Client: The target is ribosomal-protein-alanine acetyltransferase from Rhodobacterales.

Target sequence: MTRIHVRPGRPFDAGAMAALLNAIIARGGSTAFTTPVTGDVLRDWMAAGDAWHVAEQDGDVIGFQWVGPHADLPADTCDIATFVALDRHGLGVGSALFDASRRAARDRGYRFIVAVIRADNAGGLAYYGSRGFEITRHLPSQRLDDGTTVDKVLTSYRL

Starting binder: MKKMTLSQALVFAMMFGISLEDLKKPEGRARFRKKAEAMKKRHGYDADVDIDKLVELYKKQAAQ

Predicted complex (target, then binder):
């Protein structure tokens, strides 16, 4: 089966999602997270009622996307995070995820979706740009959870 | 008003670059409290969590 199926994330998915996320964190360079996240922590985070979608292929979770609140964004604006398995890039996984997440963000009454991305994450910048996000701000010297700093960009999508 | 769990608070700390070492210090705790207040004001989430318990959860995550 080559078809990608997107559906809402469920608590059952948390283990597979954590494994995927932690592989990306271990690779480095494409996420602001530097500390592993357990399945239990991710499951509890999913219980908060934010929008979660998983992408499946051949019974495997190969990507997921989260949409929810962000302390630095106004109430009409949600944050987004996208994680695609390292060996599954270029297959349209992120596009399929975003179609579902955009609908969920719109249904929740948001007016904008913002991604806050490491400036050195060329793949992430290309992904959000291809979805119609536009860079609105450059954020120099932003701290990561290991205390180091990277430059970031803020890119925005109008719902 | 929704109450943020320790797991959500951990993820938010990570998202805003508030390290485990930051949370052991008054300055880092102040940064977390500032973000927590913004979450309450802008999004109606109460992030008044026990930072000592948050530090312990963070240690467990960092050790895996």
């Amino acid at each position: 089966m080559t078809r990608i199926h997107v559906r809402p994330g469920r608590p059952f998915d948390a283990g597979a999602m954590a494994a995927l996320l932690n592989a990306i964190i271990a690779r480095g360079g494409s996420t602001a997270f530097t500390t592993p996240v357990t399945g239990d922590v991710l499951r509890d985070w999913m219980a908060a009622g934010d929008a979660w979608h998983v992408a499946e292929q051949d019974g495997d979770v190969i990507g997921f996307q989260w949409v929810g609140p962000h302390a630095d964004l106004p109430a009409d604006t949600c944050d987004i995070a996208t994680f695609v398995a390292l060996d599954r890039h270029g297959l349209g996984v992120g596009s399929a995820l975003f179609d579902a997440s955009r609908r969920a963000a719109r249904d929740r009454g948001y007016r904008f979706i913002v991604a806050v991305i490491r400036a050195d994450n060329a793949g992430g910048l290309a992904y959000y740009g291809s979805r119609g996000f536009e860079i609105t701000r450059h954020l120099p010297s932003q701290r990561l959870d290991d205390g180091t700093t990277v430059d970031k960009v803020l890119t925005s999508y109008r719902l | 008003m929704k109450k943020m769990t320790l797991s959500q608070a951990l993820v938010f700390a990570m998202m805003f670059g508030i390290s485990l070492e930051d949370l052991k210090k008054p300055e880092g705790r102040a940064r977390f409290r500032k973000k927590a207040e913004a979450m309450k004001k802008r999004h109606g989430y109460d992030a008044d969590v026990d930072i000592d318990k948050l530090v312990e959860l963070y240690k467990k995550q960092a050790a895996q």

Consultant: All structures and effects of sequence changes here are inferred from computational predictions, not measured.

Client: The first trial is V11→A + R42→F. What happens?

Consultant: Binder V11 rests against target W45, and binder R42 hydrogen-bonds to the backbone of target A71 and D72. Predicted binding is far weaker, and no reliable pose emerges. Alanine offers less packing surface and phenylalanine cannot make those bonds, so either could be responsible.

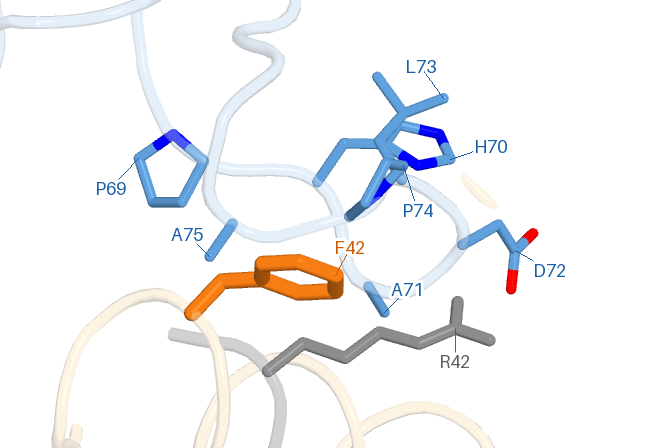
R42→F overlaid on the parent pose near target P69 to A75, with the old side chain gray, the new orange and the target blue. Each close-up shows one of several predicted models, with close polar atoms joined by dashes; the description keeps to bonds found in a majority of the models.

Client: What about F16→G + A62→K?

Consultant: F16 lies against target H70 and A71, while A62 grazes target T35. The pair is computed to be favorable and becomes the parent sequence. G16 has no steady contact, K62 remains marginal, and binder L57 now meets target V41. The binder may settle differently, though neither change can be credited alone.

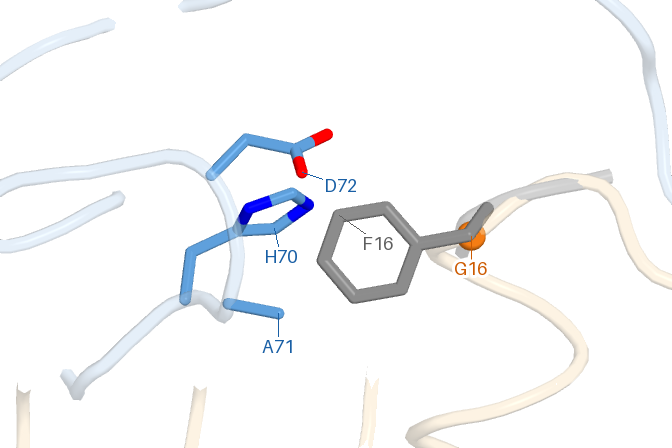
F16→G beside target H70, A71 and D72.

Client: And R31→E + K62→A?

Consultant: R31 presses against the similarly charged target R143, and K62 brushes target T35. Predicted binding is about the same, so the parent stays. E31 makes no lasting contact and A62 stays peripheral. Contacts lost elsewhere may offset any relief from repulsion.

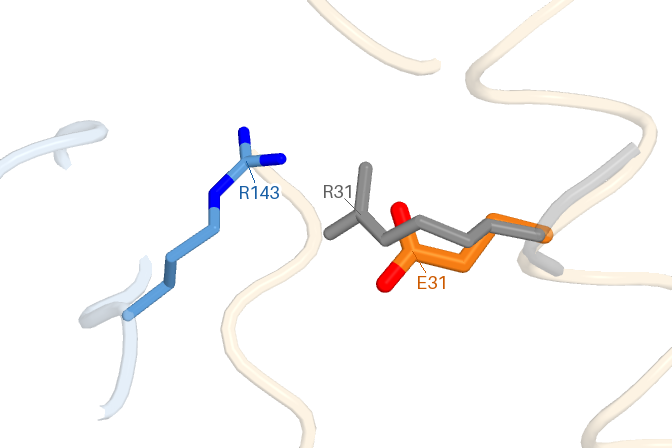
R31→E near target R143.

Client: What does F12→L do?

Consultant: F12 packs against target A71. The variant is predicted to bind more tightly and becomes the parent sequence. Leucine only skims A71, but binder M15 gains packing with target W45, and binder R42 with target D72. The smaller side chain may let these seat better, despite some packing lost elsewhere.

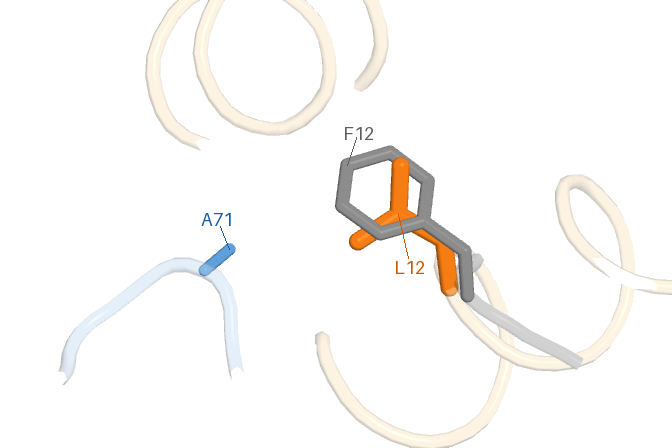
F12→L beside target A71.

Client: How about G16→H?

Consultant: G16 has no consistent target contact. The change is computed to be roughly neutral and is not kept. Histidine reaches target H70 and A71, so a ring apparently fits here without adding much.

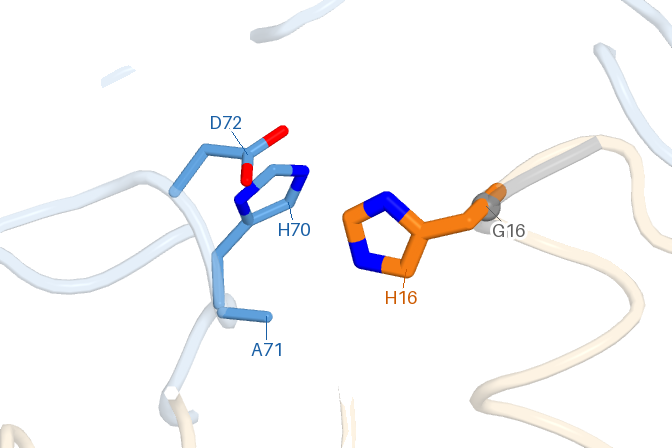
G16→H beside target H70, A71 and D72.

Client: Next is L10→M + L20→V + K62→Y.

Consultant: L10 sits against target V41, while L20 and K62 graze target D145 and T35, respectively. Predicted binding is much weaker, with no dependable pose. Disturbed packing at position 10 is plausible, but this trial cannot separate the three.

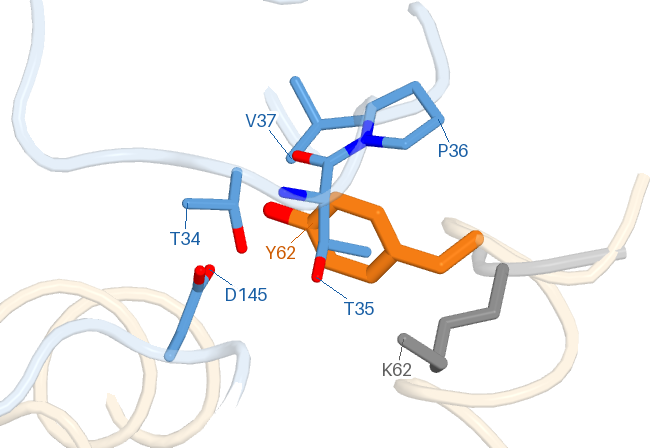
K62→Y overlaid on the parent pose near target T34 to V37 and D145.

Client: And L12→F + Q64→A?

Consultant: L12 skims target A71, and Q64 lies against target P36 and T38. This variant is predicted to bind more weakly. F12 finds no steady contact, and A64 only brushes T38. The packing gained with leucine disappears, so reversing that change probably contributes.

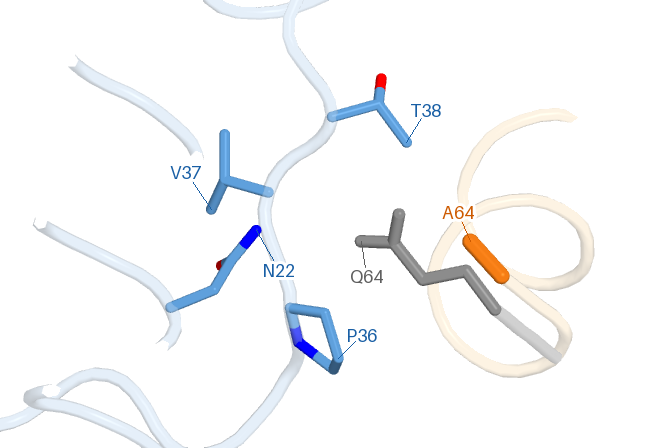
Q64→A near target N22, P36, V37 and T38.

Client: What about A38→K alone?

Consultant: Binder A38, in helix 3, nestles against target A71. The change is computed to be highly unfavorable. Lysine holds no stable contact, and binder R42 loses its packing against target D72. This close approach probably leaves too little room for a long, charged side chain.

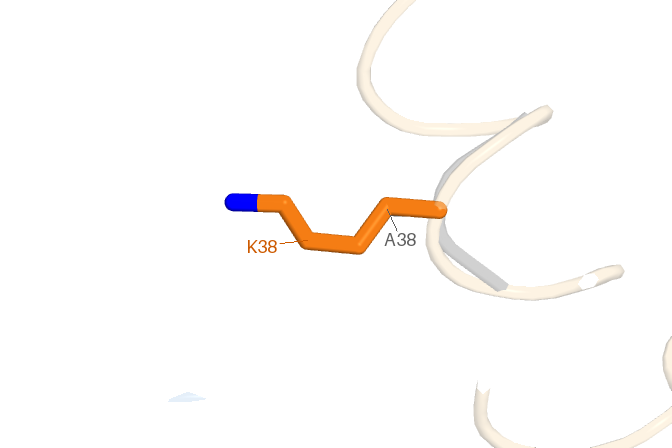
A38→K, with the parent binder overlaid on the new pose.

Client: How does S19→H + R42→L + Y58→N fare?

Consultant: S19 grazes target D145 to G147, R42 bonds to the target's A71 and D72 backbone, and Y58 leans on target T35. Predicted binding is far weaker, and the binder cannot be placed confidently. Losing arginine's hydrogen bonds is one possible cause, and losing tyrosine's packing another.

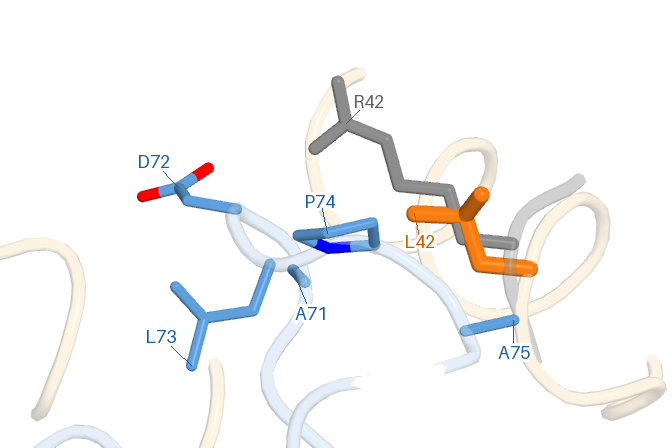
R42→L overlaid on the parent pose near target A71 to A75.

Client: And S7→G + R42→K + K62→A?

Consultant: S7 touches target V41 and hydrogen-bonds to target D44, R42 holds target A71 and D72, and K62 brushes target T35. The combination is predicted to bind much more weakly. G7 and A62 hardly reach the target, and K42 keeps only the A71 bond. Lysine may be unable to bridge backbone groups as arginine's broad tip does.

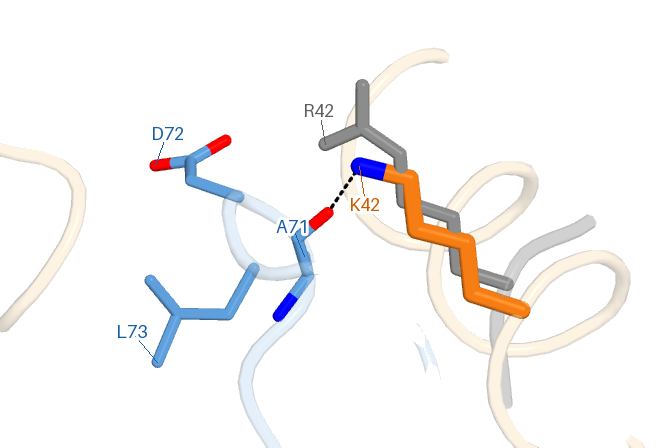
R42→K beside target A71, D72 and L73.

Client: What does S7→G do by itself?

Consultant: It removes the side chain touching target V41 and D44. Predicted binding is essentially unchanged, and the parent stays. Binder T5, L6 and G7 form hydrogen bonds with D44, perhaps compensating. This points to the other changes, probably R42→K, in the previous trial.

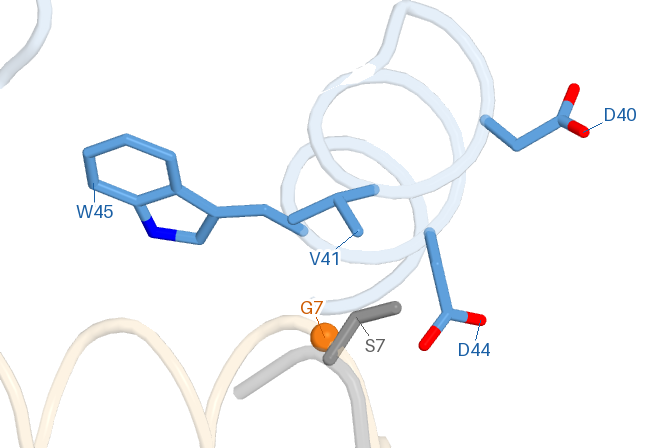
S7→G near target D40, V41, D44 and W45.

Client: Then S7→G + M15→Q + F32→Y?

Consultant: S7 contacts target V41 and D44, M15 lies against target F33, W45 and W66, and F32 has no regular target partner. Predicted binding is stronger, and all three enter the parent sequence. G7 makes only glancing contact, Q15 keeps F33, and Y32 still lacks a partner. Binder Q8 and Y45 gain hydrogen bonds to the backbone of target D44 and A48, respectively. These may explain the gain, but no single change can be credited.

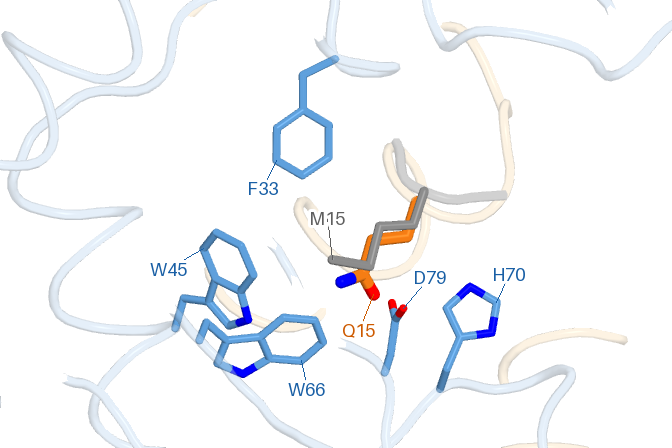
M15→Q among target F33, W45, W66, H70 and D79.

Client: What happens with G17→Y?

Consultant: This loop glycine lightly touches target R143, L144 and D145. Replacing it is computed to be strongly unfavorable. The pose shifts, tyrosine grazes target H70, V116 and K152, and binder M14 loses its packing against D145. The loop probably needs glycine's small size or flexibility.

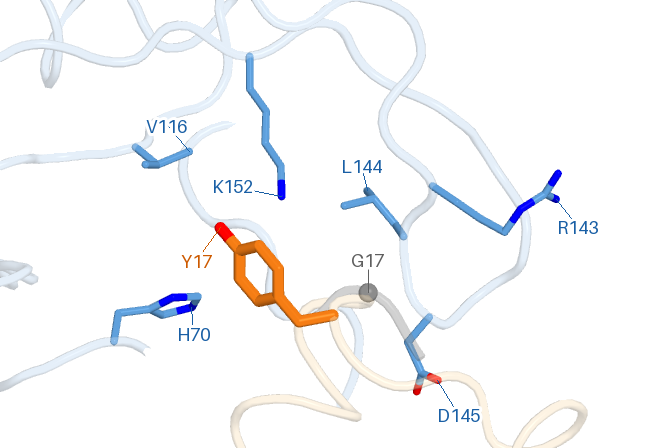
G17→Y near target H70, V116, R143 to D145 and K152.

Client: And H43→M + Q61→V?

Consultant: H43 meets target P69 and bonds to the backbone of target H70 and L73. Q61 hydrogen-bonds to target T38 and touches target V41. Predicted binding is much weaker. M43 retains only the P69 packing, and V61 makes faint contacts. Both lose their hydrogen bonds, a likely cause.

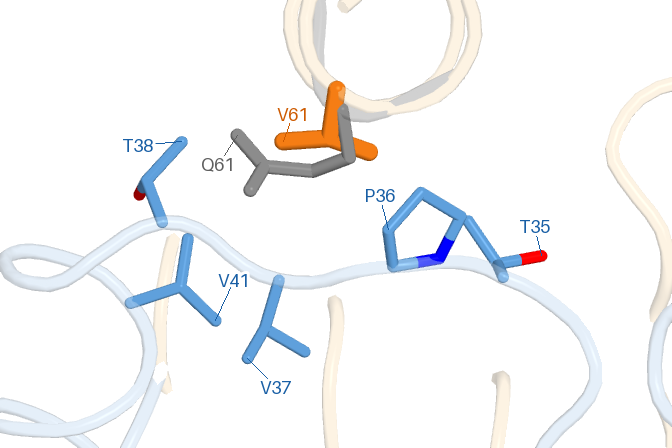
Q61→V near target T35 to T38 and V41.

Client: How about L10→G + R42→W?

Consultant: L10 covers target V41, and R42 bonds to the target's A71 and D72 backbone. The pair is predicted to bind far more weakly, without a trustworthy pose. Glycine has no side chain to pack, and tryptophan is unlikely to reproduce arginine's bonds, so both may contribute.

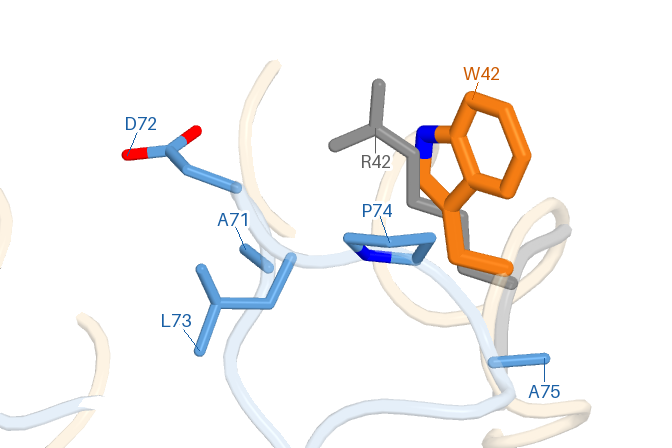
R42→W near target A71 to A75.

Client: What about Q15→L + Q61→A?

Consultant: Q15 touches target F33, and Q61 bonds to both the side chain and backbone of target T38. Together the changes are computed to be very unfavorable. L15 keeps F33, whereas A61 merely grazes target T35 and P36. The missing T38 bonds are again a suspect, though not isolated.

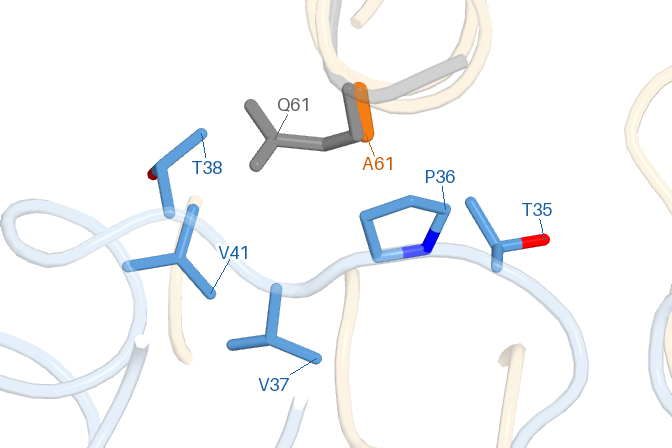
Q61→A near target T35 to T38 and V41.

Client: And Q15→E + M39→F?

Consultant: Q15 rests on target F33, and M39 on target P69, H70 and A71. Predicted binding is weaker. F39 keeps the same partners, while E15 bonds to H70 but sits near the negatively charged target D79. Repulsion or the bulkier ring could account for the loss.

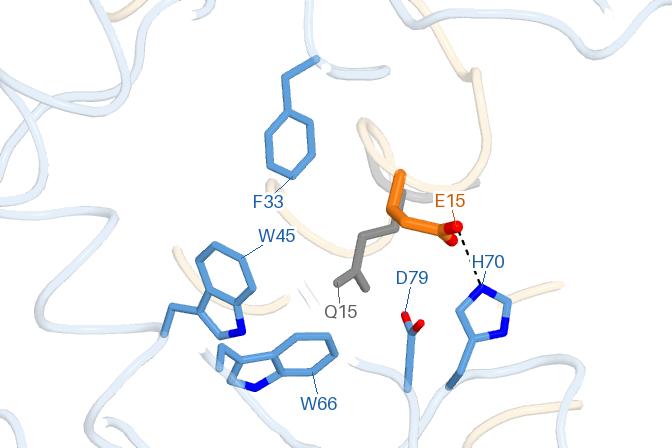
Q15→E among target F33, W45, W66, H70 and D79.

Client: What comes of I18→F + Y58→F?

Consultant: I18 brushes target D145, while Y58 bonds to that residue's backbone and packs against target T35. The variant is predicted to bind more weakly. F18 remains marginal, and F58 keeps the packing but loses the bond, suggesting that tyrosine's hydroxyl matters.

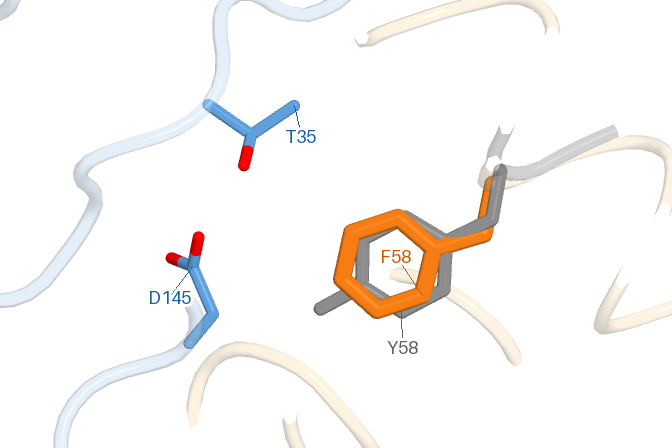
Y58→F beside target T35 and D145.

Client: And D22→E + K35→L + K62→H?

Consultant: D22 and K35 form salt bridges with target R143 and D72, respectively, and K62 skims target T35. The set is computed to be unfavorable. E22 keeps its bridge and H62 packs against T35, but L35 only grazes target A71. The lost bridge to D72 is a plausible reason.

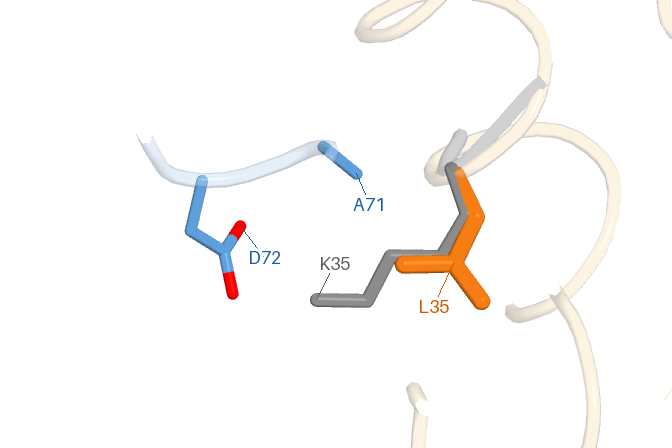
K35→L beside target A71 and D72.

Client: Which design is best overall?

Consultant: The one carrying S7→G + F12→L + M15→Q + F16→G + F32→Y + A62→K. It is predicted to bind far more tightly than the starting binder, with a confidently modelled interface.

Its sequence: MKKMTLGQALVLAMQGGISLEDLKKPEGRARYRKKAEAMKKRHGYDADVDIDKLVELYKKQKAQ

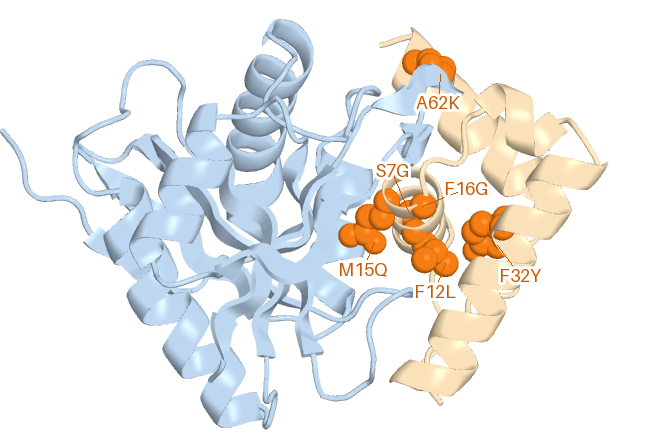
The final complex, with the target pale blue, the binder pale orange and side chains that differ from the start as orange spheres.

Client: So what does this target want from a binder?

Consultant: The predictions favor hydrogen bonds to the target's loops: arginine at binder position 42 for A71 and D72, histidine at 43 for H70 and L73, tyrosine at 58 for D145, and glutamine at 61 for T38. Nonpolar binder residues L10, V11 and M14 cover target V41, W45 and F33, and binder M39 covers target P69 to A71. Binder D22 and K35 supply opposite charges for target R143 and D72. Support for these comes from modelled contacts and combined changes, so their individual weights are uncertain.

Single changes give clearer predictions, favoring leucine over phenylalanine at binder position 12, glycine over tyrosine at 17, and alanine over lysine at 38. Positions 7 and 16 look more tolerant. Overall, the predictions argue against bulk at 17 or 38, against replacing the side chains that bond to the target's loops and, more tentatively, against a negative charge at 15.